# Designing a minibinder against a DUF2190 family protein

A tryptophan stands out on the β-strands of our target, a DUF2190 family protein from the TACK group, with hydrophobic and charged side chains spread across the same face. Nothing here is measured in a lab: structures and outcomes alike are computed predictions.

Target sequence: MPVVTVKHTFILNRVKGRNMLFIWADAEVADGENIYARDLGLKTIYDAEVHSNDANINASGTVIRPGSYDNYITVYGSDVSGTVAVAAGSFSAIVKAIGI

Starting binder: MTEEEFEEKYDADFWPRVFPKDEKGYVKKVWDLIDKFLKENGITDPKDMTEEQQEELQKGFYKLKQEIAKEFLKQEEQQ

Here is the predicted structure of the unmutated complex.
Amino acid sequence: MPVVTVKHTFILNRVKGRNMLFIWADAEVADGENIYARDLGLKTIYDAEVHSNDANINASGTVIRPGSYDNYITVYGSDVSGTVAVAAGSFSAIVKAIGI
Amino acid sequence: MTEEEFEEKYDADFWPRVFPKDEKGYVKKVWDLIDKFLKENGITDPKDMTEEQQEELQKGFYKLKQEIAKEFLKQEEQQ
Repeated sequence: MPVVTVKHTFILNRVKGRNMLFIWADAEVADGENIYARDLGLKTIYDAEVHSNDANINASGTVIRPGSYDNYITVYGSDVSGTVAVAAGSFSAIVKAIGI
Repeated sequence: MTEEEFEEKYDADFWPRVFPKDEKGYVKKVWDLIDKFLKENGITDPKDMTEEQQEELQKGFYKLKQEIAKEFLKQEEQQ
């Protein structure tokens, strides 16, 4: 299970009842794990970037929207050493997301 | 419809209406704004952003929103 710590919530656009937010978070996460909108303080994730804080890990994320809410980011991690296709175990990541 | 009329009519629904039809790369423009702002202000840790910097980002984002609204309305009128 990922450990997600929201470091800061930036209000990009003040809209009554639906502020557009930029979320900057740290995560401890493994390849193939999901980070949910609610873990980031969001109702809907419009897009996200996942960056590795581990020098030996390449990281990315794909936003999955199963319907109108409760969407998530599937995190991917791979070892940059060139001999292992996926990262072993959990790694440190930075998660940046925009949403409402 | 003017940009002001669009914003007044769709204020709460603006982004939910725009992003699903992102044929012009609006999401990328948003990330480019954020990334440029963080780089230009030397922000590598979110706690380092001052309230003044947050307000500056909001102002820049509002200008981008106006540009997106203008382009989005042009597309809607062509449908």

The binder's helix 2 lies near target Arg18 and Tyr46, and helix 3 crosses target Phe22 and Ile98. The following loop meets the target's tryptophan, Trp24, and helix 4 runs beside target Ile11 to Asn13. Each round mutates the parent, the best design so far, and only improvements carry forward.

## Round 1: Trp31Lys and Phe61Trp

This pair is predicted to be a strongly affinity-reducing change. In helix 3, binder Trp31 spans target Phe22, Ala48, Glu49 and Lys96 to Ile98, and hydrogen-bonds to Asp47. Lysine reaches only Glu49 and Lys96. In helix 4, binder Phe61 covers target Leu12, Asn13 and Met20, whereas tryptophan engages only Leu12. The pose shifts, and either loss of coverage could be responsible.

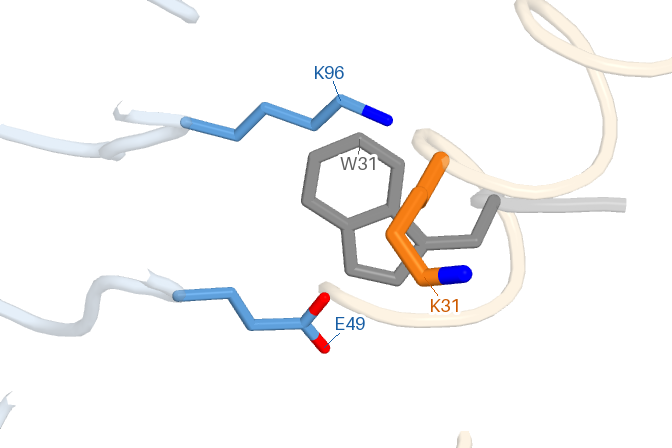
Trp31Lys beside target Glu49 and Lys96, with the old binder laid onto the new pose (old side chain gray, new one orange, target residues blue). Only one of the repeated predictions is pictured each time, with dashes for its possible hydrogen bonds; only those that persist from model to model count as bonds in the text.

## Round 2: Pro46Leu and Phe61Gln

Predicted binding worsens sharply. The binder's loop residue Pro46 normally nestles among target Lys7, His8, Phe10 and Trp24. The variant cannot be placed reliably on the target, so its contacts are unknown. Plausibly, leucine loosens the loop, or polar glutamine suits target Leu12 and Met20 poorly.

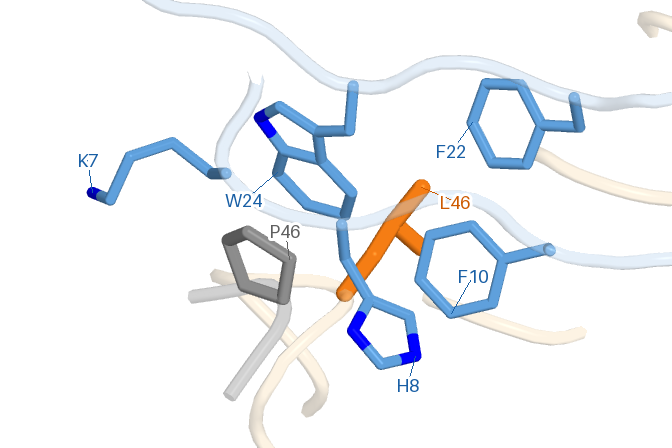
Pro46Leu, laid onto the earlier pose, near target Lys7, His8, Phe10, Phe22 and Trp24.

## Round 3: Leu33Phe

The binder's modelled hold on the target is stronger. Neither side chain at this helix 3 position makes a lasting target contact, but binder Leu57 now meets target Phe10, and binder Gln58 hydrogen-bonds to target Arg14. The ring may act indirectly, by adjusting how the helices sit together. Leu33Phe enters the parent.

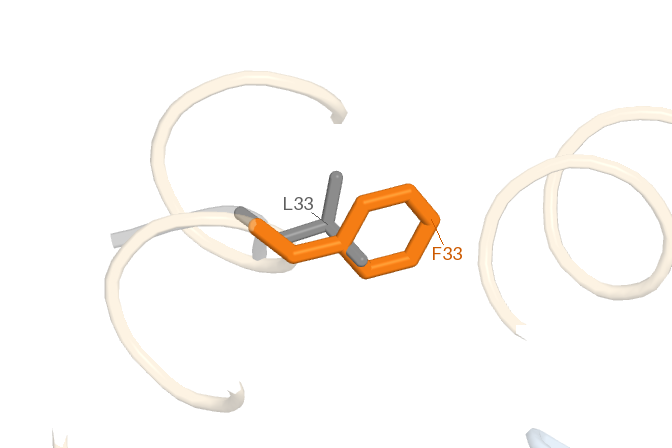
Leu33Phe, with no target residue close enough to draw.

## Round 4: Asp11Phe and Pro46Ala

Together these are computed to reduce affinity. Binder loop residue Asp11 grazes target Val15, while phenylalanine finds no steady partner. Binder Ala46 keeps target Trp24 and reaches Lys7, but gives up His8 and Phe10. Binder Gln58 also loses its bond to target Arg14. Alanine may be too small here, though its effect is not isolated.

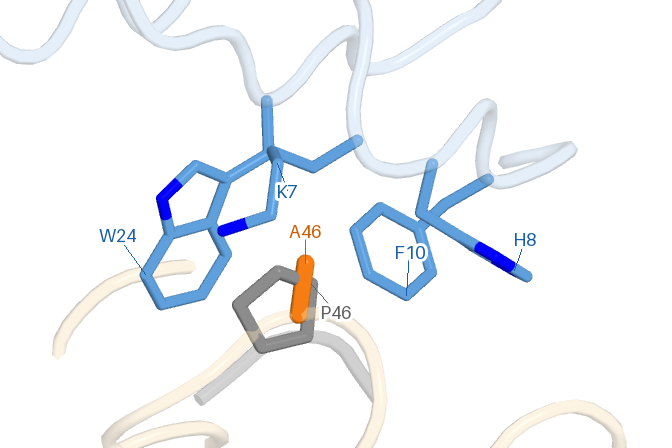
Pro46Ala among target Lys7, His8, Phe10 and Trp24.

## Round 5: Trp31Asp and Gln54His

Binding is predicted to worsen. Binder Asp31 keeps target Phe22 and forms a salt bridge with Lys96, but abandons the rest of the tryptophan's patch. In helix 4, histidine loses the hydrogen bond from binder Gln54 to the backbone of target Ile11, and the pose shifts. The new charge pair apparently cannot repay these losses.

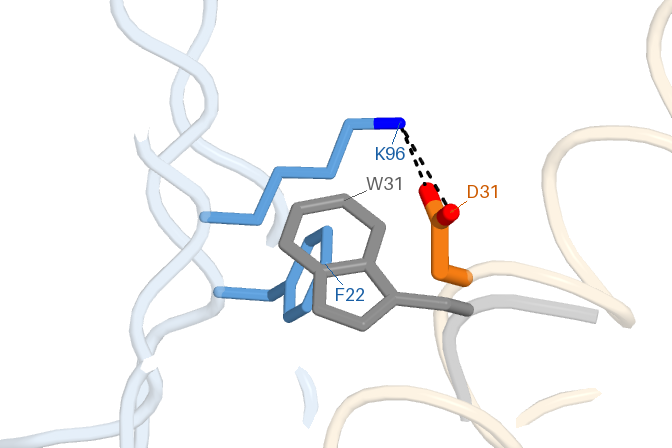
Trp31Asp beside target Phe22 and Lys96, with the old binder laid onto the new pose.

## Round 6: Gln58Leu and Phe61Leu

The predicted hold is weaker. In helix 4, binder Leu58 cannot make glutamine's hydrogen bond to target Arg14 and only brushes Ile11 and Leu12. Binder Leu61 retains target Leu12 but loses Asn13 and Met20, and the pose moves. Hydrophobicity alone seems a poor substitute for a polar partner and a broad ring.

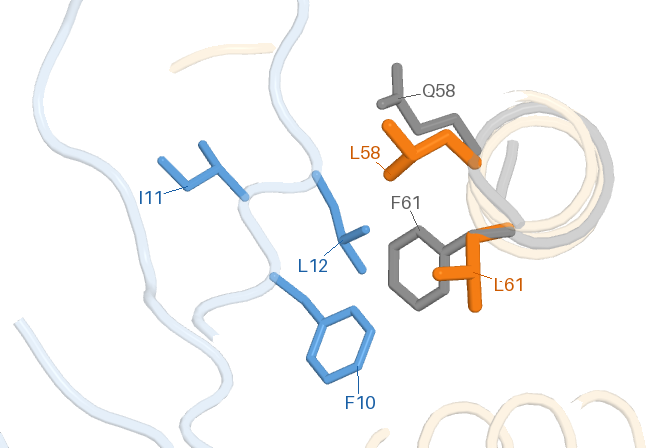
Gln58Leu and Phe61Leu near target Phe10, Ile11 and Leu12, with the old binder laid onto the new pose.

## Round 7: Val27Ala and Ile34Met

These helix 3 mutations are an affinity-reducing change in the prediction. Binder Met34 adds target Phe10 to isoleucine's partners, Leu12 and Phe22. However, alanine scarcely reaches target Asp47, where valine rests, and binder Leu38 leaves target Phe22. Extra reach at one position may be outweighed by poorer fit along the helix.

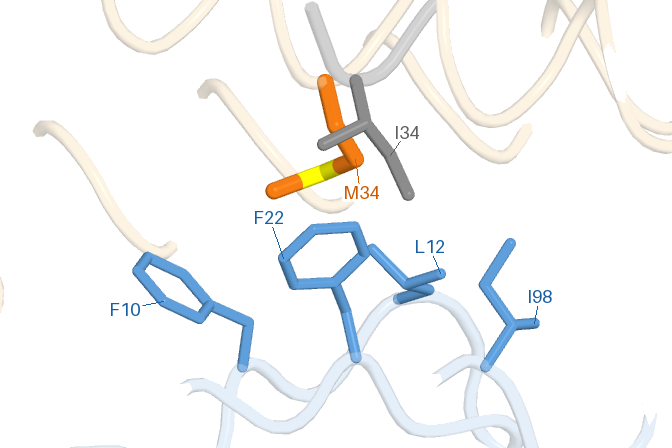
Ile34Met with target Phe10, Leu12, Phe22 and Ile98.

## Round 8: Ala12Leu

Computed binding worsens. At this helix 2 position, alanine and leucine both just skim target Val15 and Lys16. The effect belongs to this mutation alone, but the contacts do not explain it.

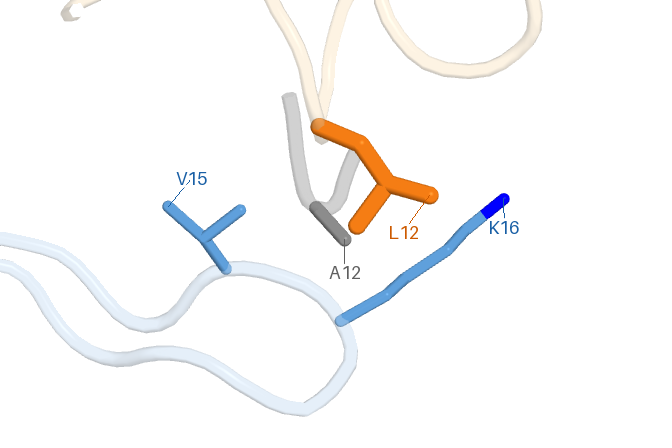
Ala12Leu beside target Val15 and Lys16.

## Round 9: Asp11Phe and Thr44Lys

The hold is expected to be weaker with these loop mutations. Binder Phe11 now settles against target Val15, which aspartate only grazes, while binder Lys44 stays as marginal to target Trp24 as threonine. Binder Pro16 loses target Ile100. Asp11Phe also features in round 4, which casts suspicion on it without isolating it.

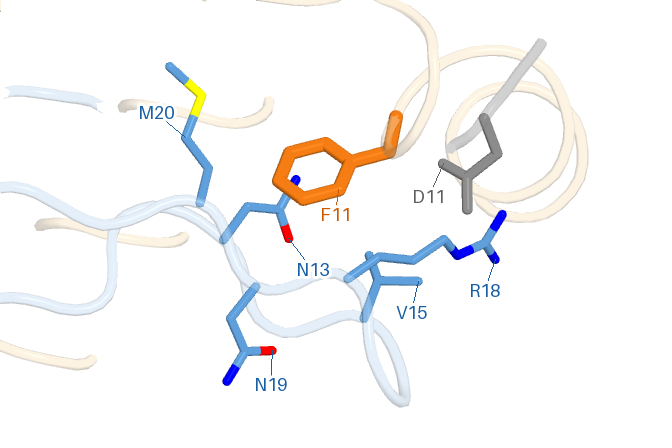
Asp11Phe near target Asn13, Val15, Arg18, Asn19 and Met20, with the old binder laid onto the new pose.

## Round 10: Pro46Ile and Gln58His

This pair greatly reduces predicted affinity. Binder Ile46 keeps proline's partners and adds target Phe22. Binder His58 trades the bond to target Arg14 for one to the Ile11 backbone, and touches Phe10. Meanwhile binder Leu38 loses target Phe22 and Trp24, and binder Gln54 loses its own bond to that backbone. The newcomers may be displacing well-placed neighbours.

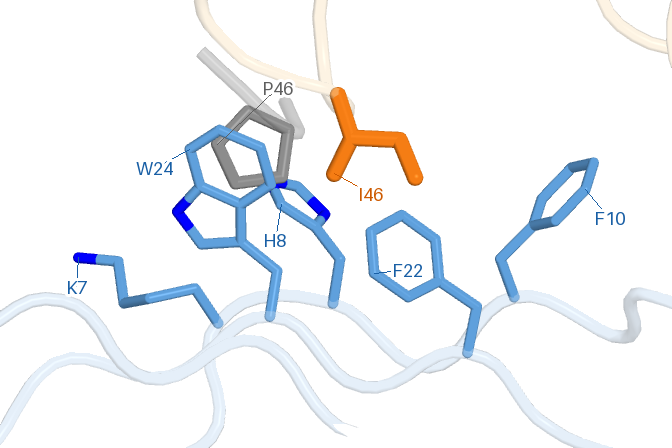
Pro46Ile among target Lys7, His8, Phe10, Phe22 and Trp24.

## Round 11: Glu23Lys and Met49Phe

Predicted binding improves. In the binder's loop, Met49 touches target Phe10, while phenylalanine reaches His8 as well. Binder Gln54 also settles against target Ile11. An aromatic ring plausibly suits these aromatic neighbours, although the charge reversal at binder position 23, in helix 3 and without steady target contact, may contribute. Both mutations join the parent.

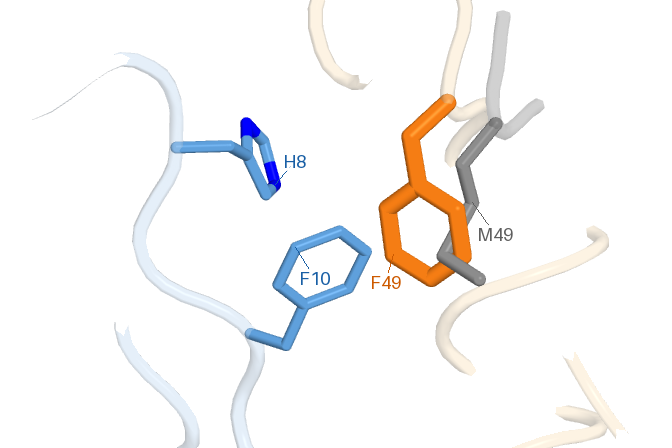
Met49Phe beside target His8 and Phe10.

## Round 12: Arg17Glu and Gln66Met

The modelled hold is much weaker. Neither binder position, 17 in helix 2 or 66 in helix 4, steadily touches the target before or after. Binder Trp15 loses its hydrogen bond to target Asn13, and binder Pro16 gains target Tyr46. This suggests a disturbed helix 2, but hardly explains so large a drop.

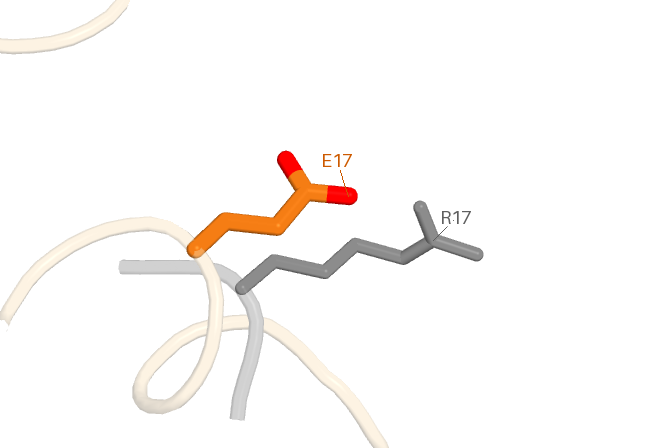
Arg17Glu, with no target residue near enough to show.

## Round 13: Glu7Asn and Arg17Glu

This combination is predicted to be affinity-reducing. Binder position 7, in helix 1, lacks a stable target contact with either side chain, as does position 17. Binder Asp11 gains target Val15, but binder Trp15 again loses its bond to target Asn13. The shared Arg17Glu is a reasonable suspect, perhaps through altered charge balance within the binder.

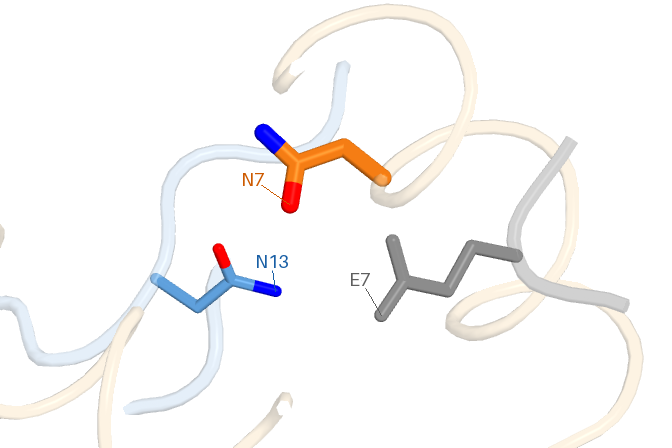
Glu7Asn and target Asn13, with the old binder laid onto the new pose.

## Round 14: Phe61Tyr and Lys65Gln

Computed binding worsens greatly. Binder Tyr61 keeps target Leu12, Asn13 and Met20. A turn along helix 4, however, glutamine loses lysine's hydrogen bond to target Asn13, and the bond from binder Trp15 goes too. The cost may come from leaving that asparagine without these partners, or from accommodating tyrosine's hydroxyl.

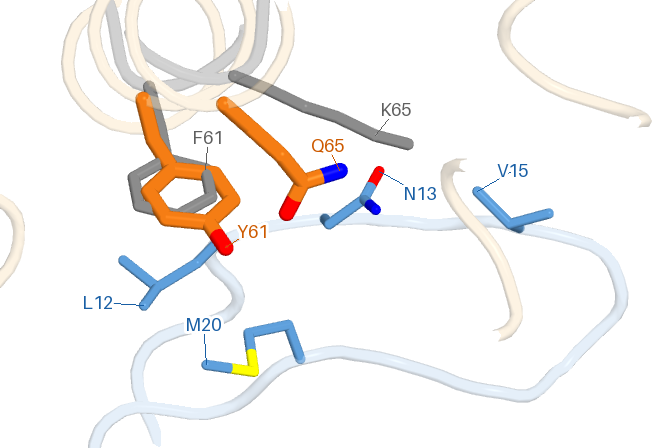
Phe61Tyr and Lys65Gln with target Leu12, Asn13, Val15 and Met20.

## Round 15: Gln54Asn and Phe61Met

The predicted hold is far weaker. The shorter binder Asn54 bonds to target His8 instead of the Ile11 backbone, and binder Met61 retains only target Leu12. Binder Asp13 also loses its salt bridge to target Arg18. Both substitutions look conservative, yet length and shape appear to matter along helix 4.

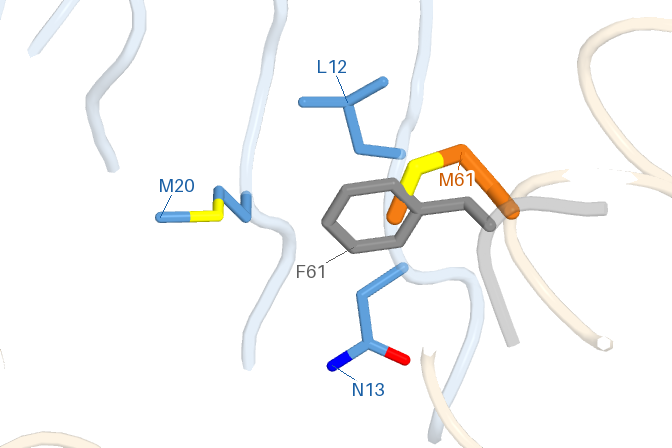
Phe61Met beside target Leu12, Asn13 and Met20.

## Round 16: Asp13Thr and Phe61Pro

These mutations are computed to cut affinity severely. In helix 2, neutral threonine cannot keep aspartate's salt bridge to target Arg18. Binder Pro61 touches only target Leu12 and, lacking a backbone amide hydrogen, may distort helix 4. Binder Ile34 and Leu38 also lose target Leu12 and Phe22, respectively.

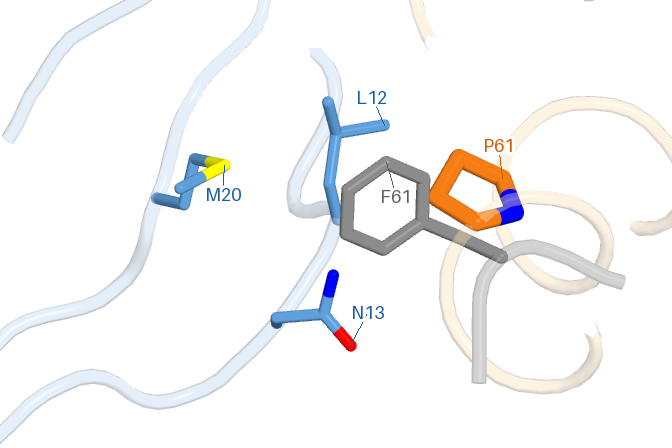
Phe61Pro with target Leu12, Asn13 and Met20.

## Round 17: Ile43Leu and Phe49Trp

Binding is expected to worsen markedly. Binder loop position 43 only brushes target Trp24 either way, and binder Trp49 meets target His8 and Phe10 just as phenylalanine does. Binder Gln54 no longer rests against target Ile11. The larger ring may crowd the loop, but the contacts leave the size of the loss unexplained.

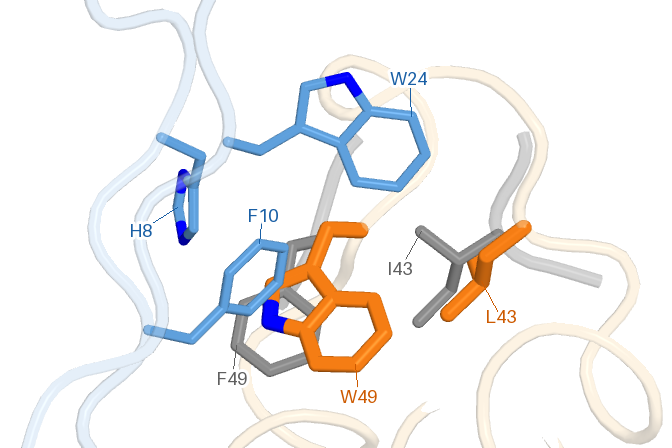
Ile43Leu and Phe49Trp near target His8, Phe10 and Trp24.

## Round 18: Pro16Asp and Pro20Phe

The modelled hold is stronger. In helix 2, binder Asp16 leaves proline's contact with target Ile100 and takes over the salt bridge to target Arg18 from binder Asp13. Binder Phe20 reaches target Gly67, where proline has no steady partner, and binder Tyr26 and Val27 gain target Tyr46. Replacing the prolines may let the helix reseat, offsetting binder Trp15's loss of target Asn13 and Met20. Both mutations are kept.

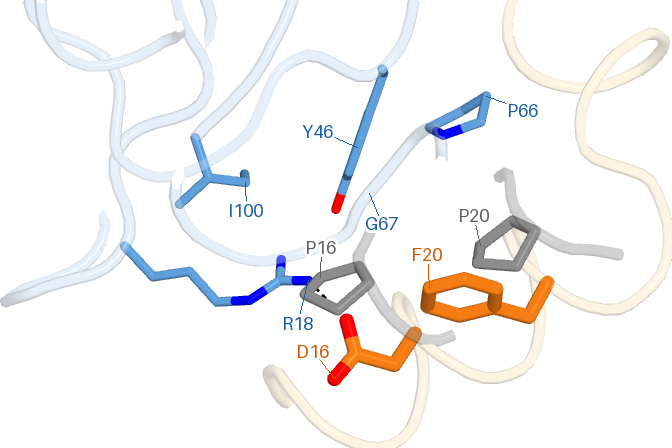
Pro16Asp and Pro20Phe with target Arg18, Tyr46, Pro66, Gly67 and Ile100.

## The resulting design

The best design combines Pro16Asp, Pro20Phe, Glu23Lys, Leu33Phe and Met49Phe. Its predicted binding is far better than the starting binder's, and its interface is modelled with confidence.

Final binder: MTEEEFEEKYDADFWDRVFFKDKKGYVKKVWDFIDKFLKENGITDPKDFTEEQQEELQKGFYKLKQEIAKEFLKQEEQQ

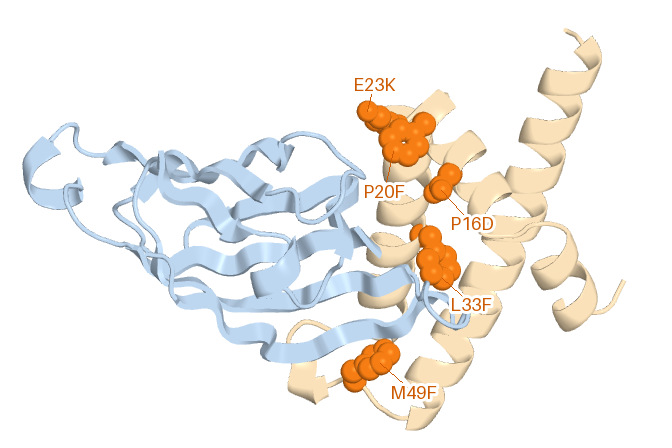
The final complex, with the target pale blue, the binder pale orange and side chains that differ from the start as orange spheres.

## What this target wants from a binder

The predictions favor an aromatic core: binder Trp31 across target Phe22, Asp47 and Lys96 to Ile98, and binder Phe61 over target Leu12, Asn13 and Met20. The binder's aliphatic Val27, Val30, Ile34, Leu38 and Leu57 fill in around them. In the loop, they favor binder Pro46 against target Trp24 and binder Phe49 against target His8 and Phe10.

Along helix 4, the preferred polar side chains are long: binder Gln54, Gln58 and Lys65 hydrogen-bond to the target's Ile11 backbone, Arg14 and Asn13, respectively. Helix 2 fares best with an acid at 16 facing target Arg18 and a ring at 20 by target Gly67. Binder Phe33 helps without steady target contact.

The predictions disfavor variants that replace binder Trp31, Pro46 or Phe61, alter those polar residues, enlarge Ala12 or Phe49, or carry Asp11Phe or Arg17Glu. Only Leu33Phe and Ala12Leu are tested alone, so the other preferences are inferences from paired mutations and modelled contacts.